# Tuning an antibody Fv against a Thiodictyon DUF2442 protein

The target is a DUF2442 domain-containing protein from Thiodictyon, and the sequence used may be just one domain of it. The binding site is a stretch of strands and neighbouring loops. All structures and binding effects here come from computation rather than experiment.

Target: MTGSVKGKAVHFDDRFLHVELEDGRIISTPMLWYTDLQSATMRELKNCVFICHGTGIEWPDLDYHLSIESMLAFHSERQAA

Starting Fv: VH: QVQLKQSDAELVKPGASVKISCKASGYTSDEDFDHWVKQKPEQGLDWIGYILLETGKTKYNEKFKDKVTLTADKSSSTASMHLNSLTSEDSAVYFCKRDEAIGEYWGQGTTLTVSS VL: DILMTQSHKFMSTSVGDRVSITCKASQDLSGLFAWYQQKPGRSPKVLIYSIYNRDTGVPDRFTGSGSGTDFTLTISNVQSEDLTDYFCQQLFSSPLTFGVGTKLELK

In silico complex, binder last:
Amino acid sequence: MTGSVKGKAVHFDDRFLHVELEDGRIISTPMLWYTDLQSATMRELKNCVFICHGTGIEWPDLDYHLSIESMLAFHSERQAA
Amino acid sequence: QVQLKQSDAELVKPGASVKISCKASGYTSDEDFDHWVKQKPEQGLDWIGYILLETGKTKYNEKFKDKVTLTADKSSSTASMHLNSLTSEDSAVYFCKRDEAIGEYWGQGTTLTVSS
Amino acid sequence: DILMTQSHKFMSTSVGDRVSITCKASQDLSGLFAWYQQKPGRSPKVLIYSIYNRDTGVPDRFTGSGSGTDFTLTISNVQSEDLTDYFCQQLFSSPLTFGVGTKLELK
């Protein structure tokens, strides 16, 4: 049985999305992976909230939802259209 | 241990307004969602919307957008739902729910009866 | 709106059995999904979040599985207190819709 991955804080910069976890780890993934976030304003990006008991992130202004556990998964090919 | 206490049952007439409150005790959190859910007798659950206590940001199910207004008072850890222009279709049990990193908590429910 | 379909409103079982309750979403939820139990006259209680994760205090006999659009709550060794209502909810897109529920009853 694996425990859940719950976020505590979201940070970002030009290059990375950073999610701080409740257990103290930080997951960082390239911002370039998230097409829907690339066109957002800084205000829209900063307006994010945790959902699904802390295991997901919603950007309400973008109607975009991200599973934190999906950030831990490595794929040789990122999800593409 | 977190507890959510909702206001008492209400019996109101059609056309009136009502305010249902939901107060948390047992902890403090800066980023609590307070969700509201409607359940008519012997029926399923309808998500009404949420309010973030820290910022007052709301999101509404479009079905309830003209019926419901959500407010919050962070200093007392209280969220409130205002229902306007009541009809018999608004008779239901209304639940508040707080979702936070360490758990999910539900209020005891508030029964609203709209009757002439 | 995302439609959450629980195809069986009622299911019959016996104490000690294994039963599986299903929920189907009208689109991929990226795992943002939960199962709830509700006893008569009580508030709902979350059992499983993010498809697989039991909430604190939920017995091991409850397990969640599924992916994409198809989700299953399995109860092994059904107990008498398990004979109640179960709802699924999607947490992917507003409005955060619920399934209509499945009532588990004694055969």
């Amino acid at each position: 049985m694996t425990g859940s991955v719950k976020g505590k804080a979201v940070h970002f910069d030009d290059r990375f999305l950073h999610v701080e976890l409740e257990d103290g780890r930080i997951i960082s993934t390239p911002m370039l992976w998230y097409t829907d976030l690339q066109s957002a304003t800084m205000r829209e990006l900063k307006n994010c909230v945790f959902i699904c008991h802390g295991t997901g992130i919603e950007w309400p202004d973008l109607d975009y939802h991200l599973s934190i556990e999906s950030m831990l998964a490595f794929h040789s090919e990122r999800q593409a259209a | 241990q977190v507890q959510l206490k909702q206001s008492d049952a209400e019996l109101v007439k059609p056309g009136a307004s009502v305010k249902i409150s939901c107060k948390a005790s047992g902890y403090t959190s800066d980023e609590d969602f307070d969700h509201w859910v409607k359940q008519k007798p012997e029926q399923g659950l309808d998500w009404i919307g949420y309010i973030l206590l820290e910022t007052g940001k709301t999101k509404y199910n479009e079905k309830f957008k003209d019926k419901v207004t959500l407010t919050a008072d962070k200093s007392s850890s209280t969220a409130s739902m205002h229902l306007n222009s009541l009809t018999s279709e608004d008779s239901a049990v209304y639940f508040c729910k707080r979702d936070e990193a360490i758990g999910e908590y539900w209020g005891q429910g508030t029964t609203l009866t709209v009757s002439s | 709106d995302i439609l959450m379909t629980q195809s069986h409103k009622f299911m019959s079982t016996s104490v000690g059995d294994r039963v599986s309750i299903t929920c189907k979403a009208s689109q991929d939820l990226s795992g943002l999904f939960a199962w709830y139990q509700q006893k008569p006259g009580r508030s709902p209680k979350v059992l499983i979040y993010s498809i697989y994760n039991r909430d604190t205090g939920v017995p091991d006999r409850f397990t969640g599985s599924g992916s994409g659009t198809d989700f299953t709550l399995t109860i092994s060794n059904v107990q008498s207190e398990d004979l109640t209502d179960y709802f699924c909810q999607q947490l992917f897109s507003s409005p955060l819709t619920f399934g209509v529920g499945t009532k588990l009853e004694l055969k």

Binder residues carry HC (heavy chain) or LC (light chain), and unprefixed residues are the target's. Numbering is sequential along each chain, not an antibody scheme.

At the start, HC CDR-H3 hydrogen-bonds to the target's H53, while HC F33 and HC L52 lie against V49. LC L32 and LC L91 cover C52. Each step mutates the best design so far, called the working design, and is compared with it.

## 1. HC D99E + LC L91F

When HC D99E + LC L91F is introduced, the predicted complex is tighter. In CDR-H3, the longer HC E99 hydrogen-bonds to the C52 backbone instead of the H53 backbone. In CDR-L3, LC F91 keeps leucine's contact with C52, using a broader nonpolar surface.

Nearby, HC A101 gains a backbone hydrogen bond with G54, HC K59 a salt bridge with E58, and HC L52 a contact with P60. The whole interface seems to seat better, though neither mutation can take sole credit. Both are carried forward.

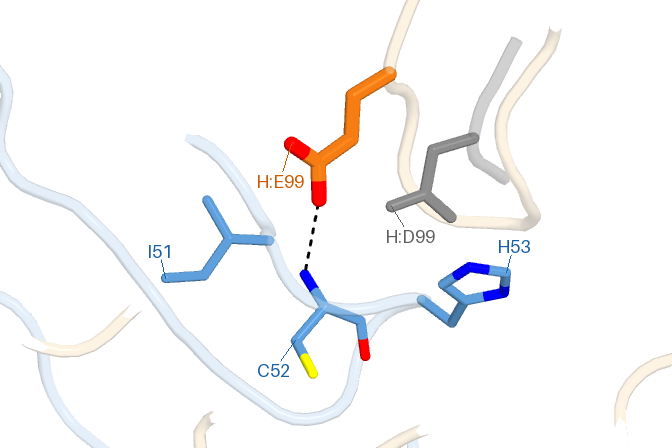
HC D99E, with the old side chain gray, the new one orange, and target I51, C52 and H53 blue. Each close-up shows one of several predicted models, with close polar atoms joined by dashes; the text counts only contacts that most of the models share.

## 2. HC L52F

Once HC L52F is in the sequence, predicted affinity is lower. This CDR-H2 side chain trades P60 for V49, while HC K57 loses P60 and HC K59 loses its E58 salt bridge. In these surroundings, the ring probably disturbs more than it adds. The working design keeps leucine.

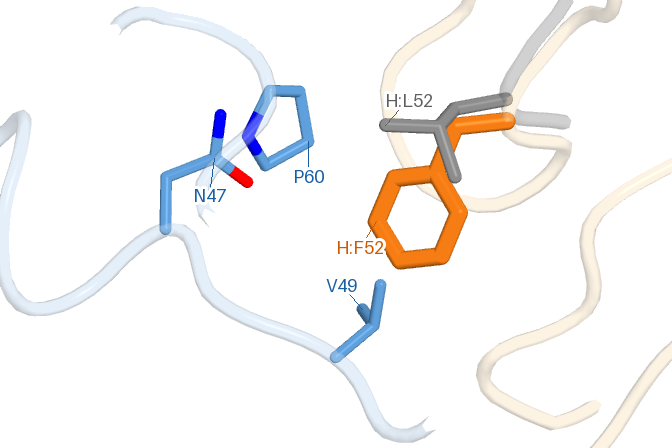
HC L52F with target N47, V49 and P60.

## 3. HC G103A

Once HC G103A is made, the binder is expected to grip about as tightly as the working design. Glycine and alanine both only graze H53 from CDR-H3, so the added methyl appears to have little to do. It is not kept.

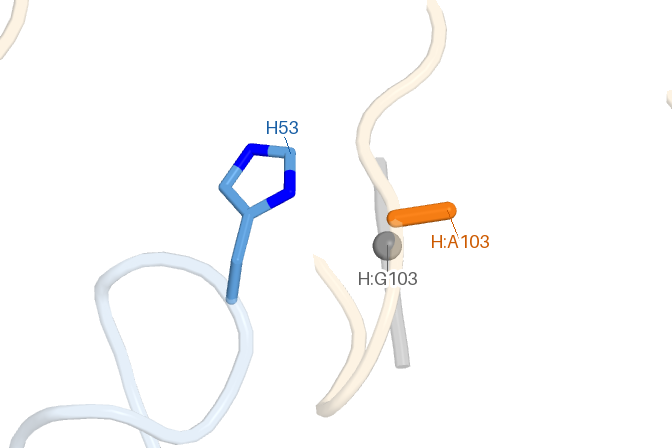
HC G103A beside target H53.

## 4. HC Y50R + LC F33K + LC D55E + LC F92V

As for HC Y50R + LC F33K + LC D55E + LC F92V, the modelled binder ends up binding worse. In CDR-H2, HC Y50 lies against E58 and hydrogen-bonds to it, whereas arginine offers a salt bridge. LC V92 lacks the backbone hydrogen bond to H65, and the other two positions have little target contact either way.

HC F33 also loses I51 and E58, and HC L52 loses P60. The new charge pair apparently cannot repay these losses, and the set is dropped.

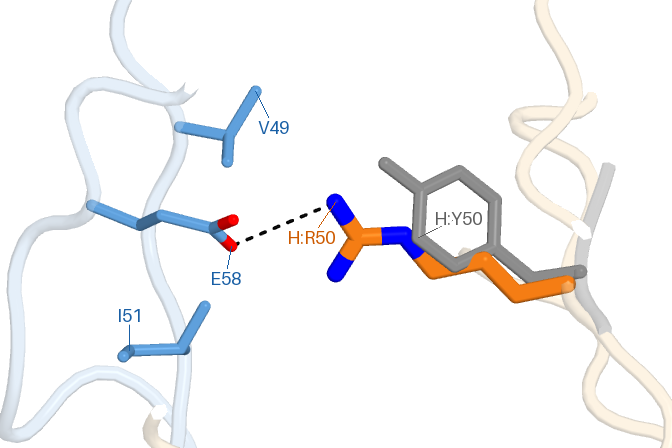
HC Y50R with target V49, I51 and E58, the old binder laid onto the new pose.

## 5. HC F33E + HC K59R + LC L32Y + LC S50H

Here HC F33E + HC K59R + LC L32Y + LC S50H sharply lowers predicted binding. No reliable pose emerges, so only the old contacts can guide us. HC F33 covers V49, I51 and E58, and HC K59 pairs with E58 and D63. LC L32 touches S67, and LC S50 hydrogen-bonds to T55.

A carboxylate facing hydrophobic residues and another acid is one plausible problem, and crowding by the larger LC residues is another. Nothing is kept.

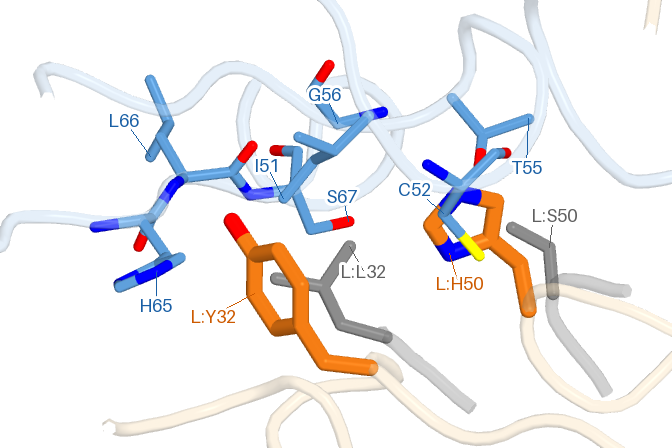
LC L32Y + LC S50H laid onto the earlier design's pose, with target residues including C52, T55 and S67.

## 6. HC I102Y

When HC I102Y is introduced, the computed complex is tighter. Isoleucine at this CDR-H3 position only brushes K6 and H53. Tyrosine rests against K6, G7, E22 and G54 and hydrogen-bonds to the G7 backbone.

Its reach and polar tip likely suit this polar patch better, outweighing the loss of HC A101's contact with F50. The mutation joins the working design.

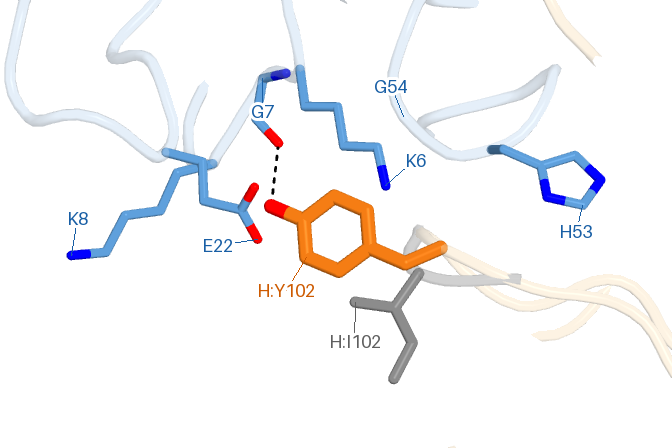
HC I102Y with target residues including K6, G7, E22 and G54.

## 7. HC G103K + LC L32F + LC F33V + LC Y49R

Once HC G103K + LC L32F + LC F33V + LC Y49R is in the sequence, predicted affinity is far lower. The complex cannot be modelled with confidence. Beforehand, framework residue LC Y49 lies along K6, H53 and T55 and hydrogen-bonds to K6, while LC L32 spans C52 and S67. The other two positions make only glancing contact.

New positive charges near K6 and H53, or a bulkier ring at C52, could be responsible. The working design stands.

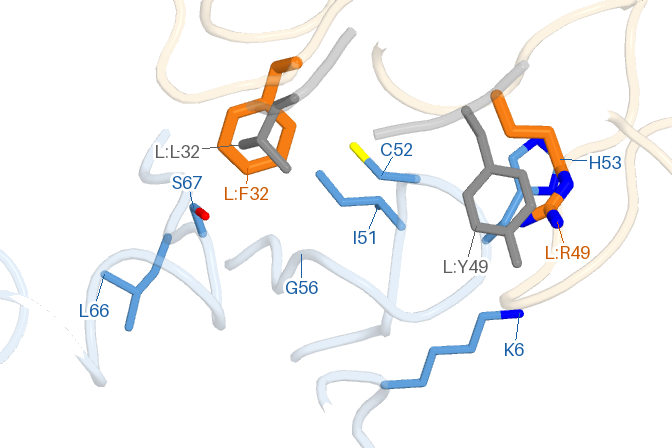
LC L32F + LC Y49R with target residues including K6, C52, H53 and S67.

## 8. HC Y102E + LC S93T

Once HC Y102E + LC S93T is made, the binder is predicted to grip more loosely than the working design. HC E102 gives up tyrosine's contacts and puts a negative charge close to E22. LC position 93 skims H65 either way, so repulsion is the likelier cause. Regained contacts, HC L52 with V49 and HC A101 with F50, do not compensate. Both mutations are dropped.

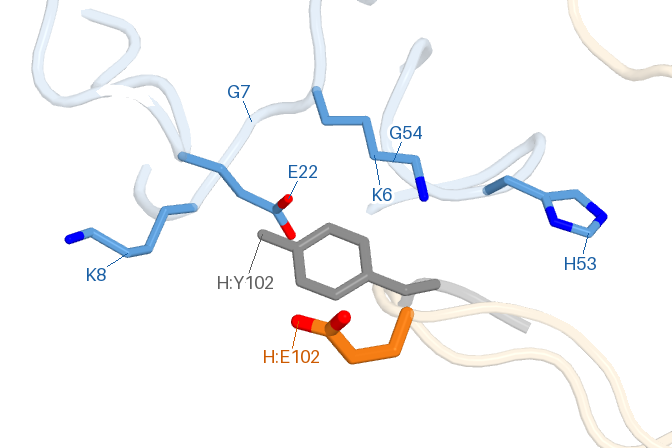
HC Y102E with target residues including K6, G7 and E22.

## 9. LC Y49S + LC S50R + LC N53S + LC F91L

As for LC Y49S + LC S50R + LC N53S + LC F91L, the binder ends up with much worse predicted binding. The original residues hydrogen-bond to K6, T55 and the S4 backbone, and cover C52.

The variant sits differently on the target. LC R50 meets F16 and H18, LC S53 and LC L91 make only faint contacts, and LC S49 has no stable partner. Changing so many anchors together probably unseats the light chain. The set is discarded.

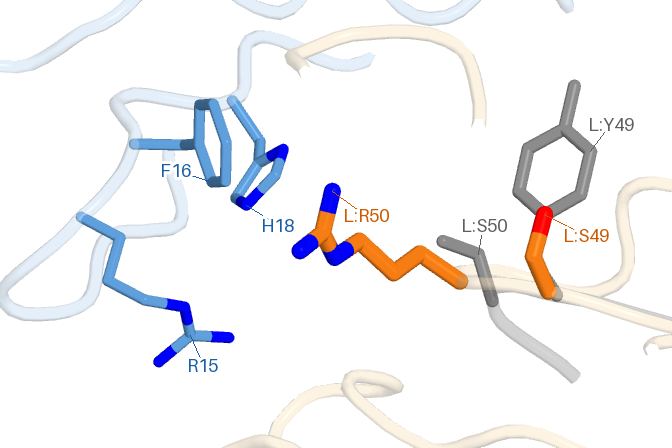
LC S50R + LC Y49S with target R15, F16 and H18, the old binder laid onto the new pose.

## 10. HC L52F + HC A101R + LC S94N + LC L96R

Here HC L52F + HC A101R + LC S94N + LC L96R raises predicted binding. HC R101 keeps the backbone hydrogen bond with G54, lies against F50 and hydrogen-bonds to the K8 backbone. Two CDR-L3 positions that hardly reached the target now engage E58, LC N94 by a hydrogen bond and LC R96 by a salt bridge. HC F52 touches both V49 and P60, unlike in step 2, so context seems to matter.

The gains apparently outweigh HC F33 losing E58 and HC K57 leaving P60 to sit near the like-charged R43. All four mutations are carried forward, with their separate contributions unknown.

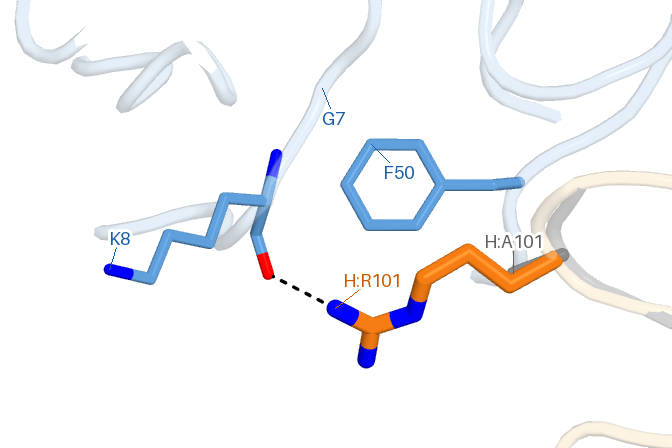
HC A101R with target G7, K8 and F50.

## 11. HC Y50L + HC R101N + HC Y102M + LC F33V

When HC Y50L + HC R101N + HC Y102M + LC F33V is introduced, the modelled complex is much weaker. HC L50 cannot hydrogen-bond to E58, HC N101 keeps F50 and G54 but loses K8, and HC M102 only grazes its patch. LC position 33 stays marginal, while LC F91 picks up I51. Losing hydrogen bonds in both heavy-chain loops is the likely cost, and none of this is kept.

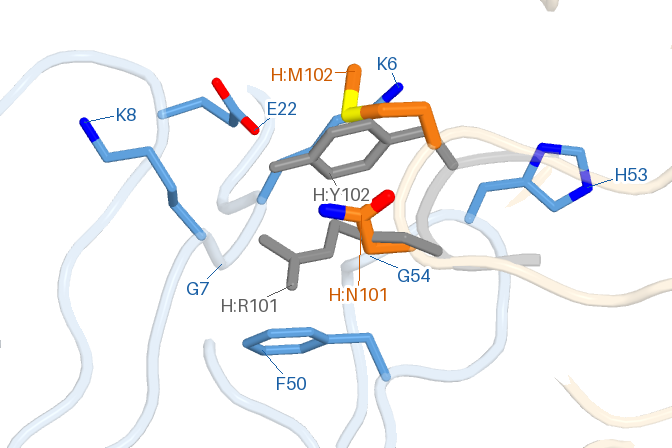
HC R101N + HC Y102M with target residues including G7, K8, E22 and F50.

## 12. HC E99W + LC F91R

Once HC E99W + LC F91R is in the sequence, expected affinity is far lower. No dependable pose is found. HC E99 had been touching I51 and hydrogen-bonding to the C52 backbone, with LC F91 against C52. This central spot may have no room for tryptophan, or may not accept a charge in place of a nonpolar ring. The working design is unchanged.

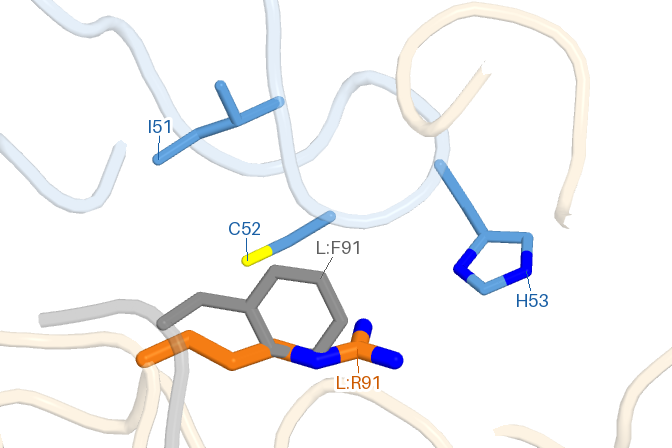
LC F91R with target I51, C52 and H53.

## 13. HC F52Y + HC Y102V

Once HC F52Y + HC Y102V is made, the computed grip is about as tight as the working design's. Valine gives up tyrosine's contacts, and HC R101 loses K8. However, HC Y52 adds N47, HC F33 gains E58 and P60, and HC K57 moves from R43 back to P60. Gains and losses may cancel. The pair is not adopted.

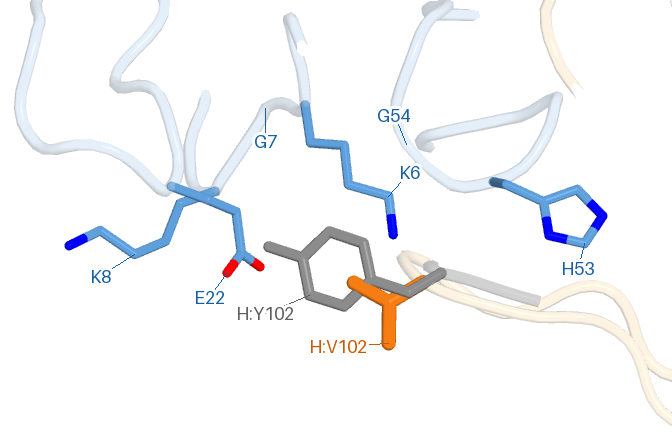
HC Y102V with target residues including K6, E22 and H53.

## 14. LC L32Q

As for LC L32Q, the binder is predicted to bind much worse. In CDR-L1, glutamine keeps S67 but loses C52. LC S50 also loses its T55 hydrogen bond and HC F52 its P60 contact, although LC F91 gains a backbone hydrogen bond to H65.

This lone mutation suggests that a compact hydrophobic residue here helps seat the wider interface. Leucine stays.

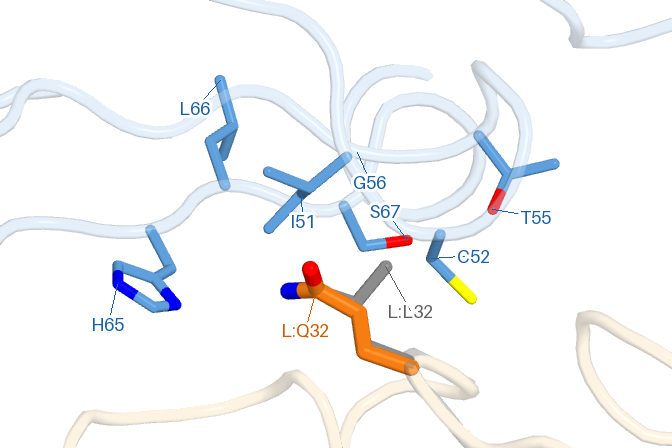
LC L32Q with target residues including C52, T55 and S67.

## 15. HC Y50S + HC R101Y + LC Y52D + LC R54F

Here HC Y50S + HC R101Y + LC Y52D + LC R54F greatly lowers computed binding. HC S50 no longer reaches E58. In CDR-L2, LC D52 loses tyrosine's M1 contact and E69 hydrogen bond, while LC position 54 has no lasting contact either way.

HC Y101 hydrogen-bonds to E22 and the G7 backbone but loses G54. HC F52 also loses P60, and HC E99 loses I51. The new contacts seem unable to offset the missing ones, and the set is dropped.

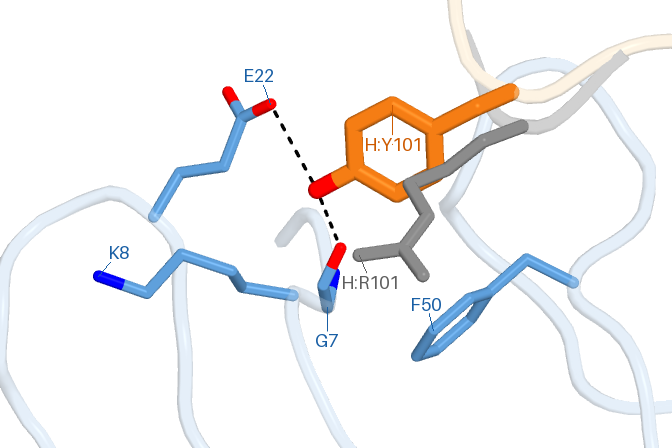
HC R101Y with target G7, K8, E22 and F50.

## 16. HC Y102H + LC F92H

When HC Y102H + LC F92H is introduced, the predicted complex is about as tight. HC H102 replaces tyrosine's contacts with a hydrogen bond to E22, and HC R101 trades K8 for an E22 salt bridge. LC H92 retains the H65 hydrogen bond, which uses its backbone.

LC L32 loses C52 here too, so that loss alone probably does not explain step 14. The working design stands.

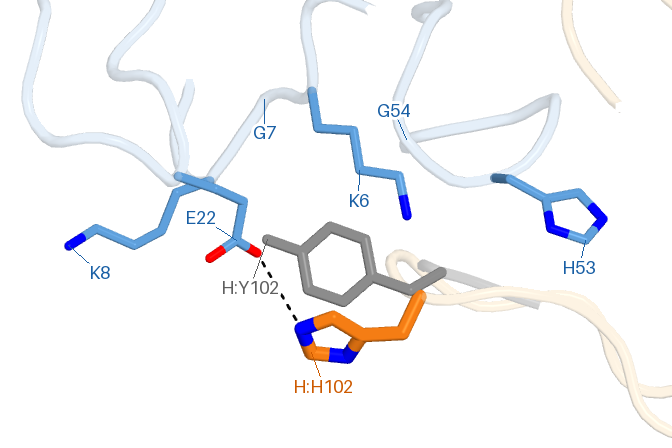
HC Y102H with target residues including K6, G7 and E22.

## 17. HC F33L + HC Y102L + LC Y49I + LC R96V

Once HC F33L + HC Y102L + LC Y49I + LC R96V is in the sequence, predicted affinity is essentially unchanged. HC L33 keeps V49, HC L102 keeps K6 and E22, and LC I49 settles against C52 and H53. Both tyrosines' hydrogen bonds and the LC R96 salt bridge disappear.

HC R101 shifts from K8 to the G7 backbone and E22, which may compensate, but the contacts do not fully explain the tolerance. The set is not kept.

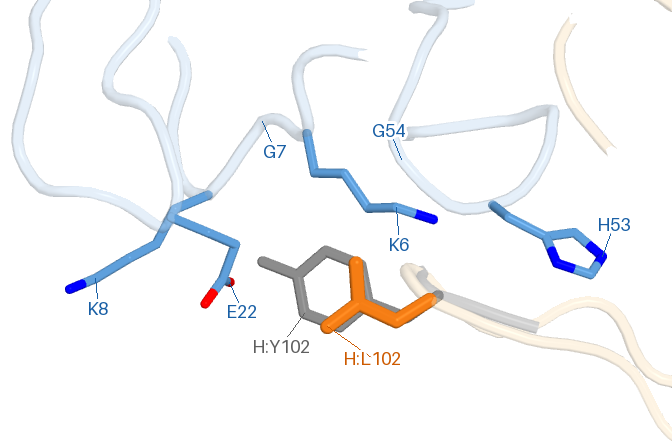
HC Y102L with target residues including K6, E22 and H53.

## The resulting design

The best design is the one from step 10, carrying HC L52F + HC D99E + HC A101R + HC I102Y + LC L91F + LC S94N + LC L96R. It is predicted to bind far better than the starting Fv, with a confidently modelled interface.

Final Fv: VH: QVQLKQSDAELVKPGASVKISCKASGYTSDEDFDHWVKQKPEQGLDWIGYIFLETGKTKYNEKFKDKVTLTADKSSSTASMHLNSLTSEDSAVYFCKREERYGEYWGQGTTLTVSS VL: DILMTQSHKFMSTSVGDRVSITCKASQDLSGLFAWYQQKPGRSPKVLIYSIYNRDTGVPDRFTGSGSGTDFTLTISNVQSEDLTDYFCQQFFSNPRTFGVGTKLELK

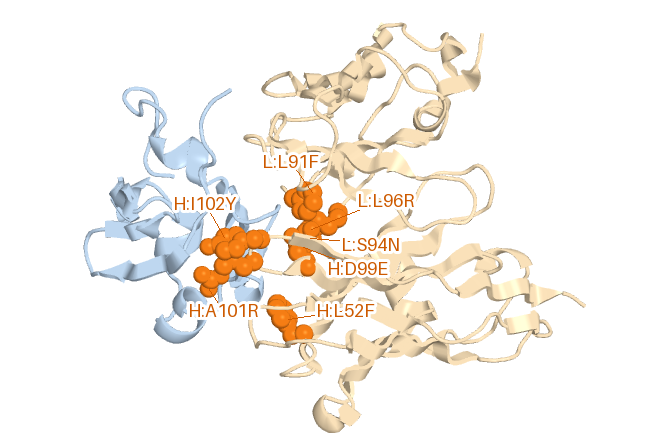
The final complex, target pale blue and binder pale orange, with side chains that differ from the start as orange spheres.

## What this target wants

The predictions favor a snug centre around I51, C52 and H53. Nonpolar LC L32 and LC F91 cover C52, HC E99 reaches its backbone, and HC E104 hydrogen-bonds to H53. Leucine at LC 32 has the clearest support from a single mutation. Next door, they favor hydrophobic residues at HC 33 and LC 49, and a small hydrogen-bonding one at LC 50.

Around E58, they favor HC Y50: every variant replacing it does worse, though always alongside other mutations. LC N94 and LC R96 add polar partners, but the salt bridge appears dispensable. A ring at HC 52 can cover V49 and P60, depending on its surroundings.

Toward K6, G7 and E22, they favor the long reach of HC R101 and HC Y102. Tyrosine beats isoleucine, although valine, histidine and leucine hold level in combinations.

The predictions argue against an acid facing E22 and against glutamine at LC 32. On the weaker evidence of combined mutations, they also disfavor new charge or bulk at the centre, and replacing several light-chain anchors at once.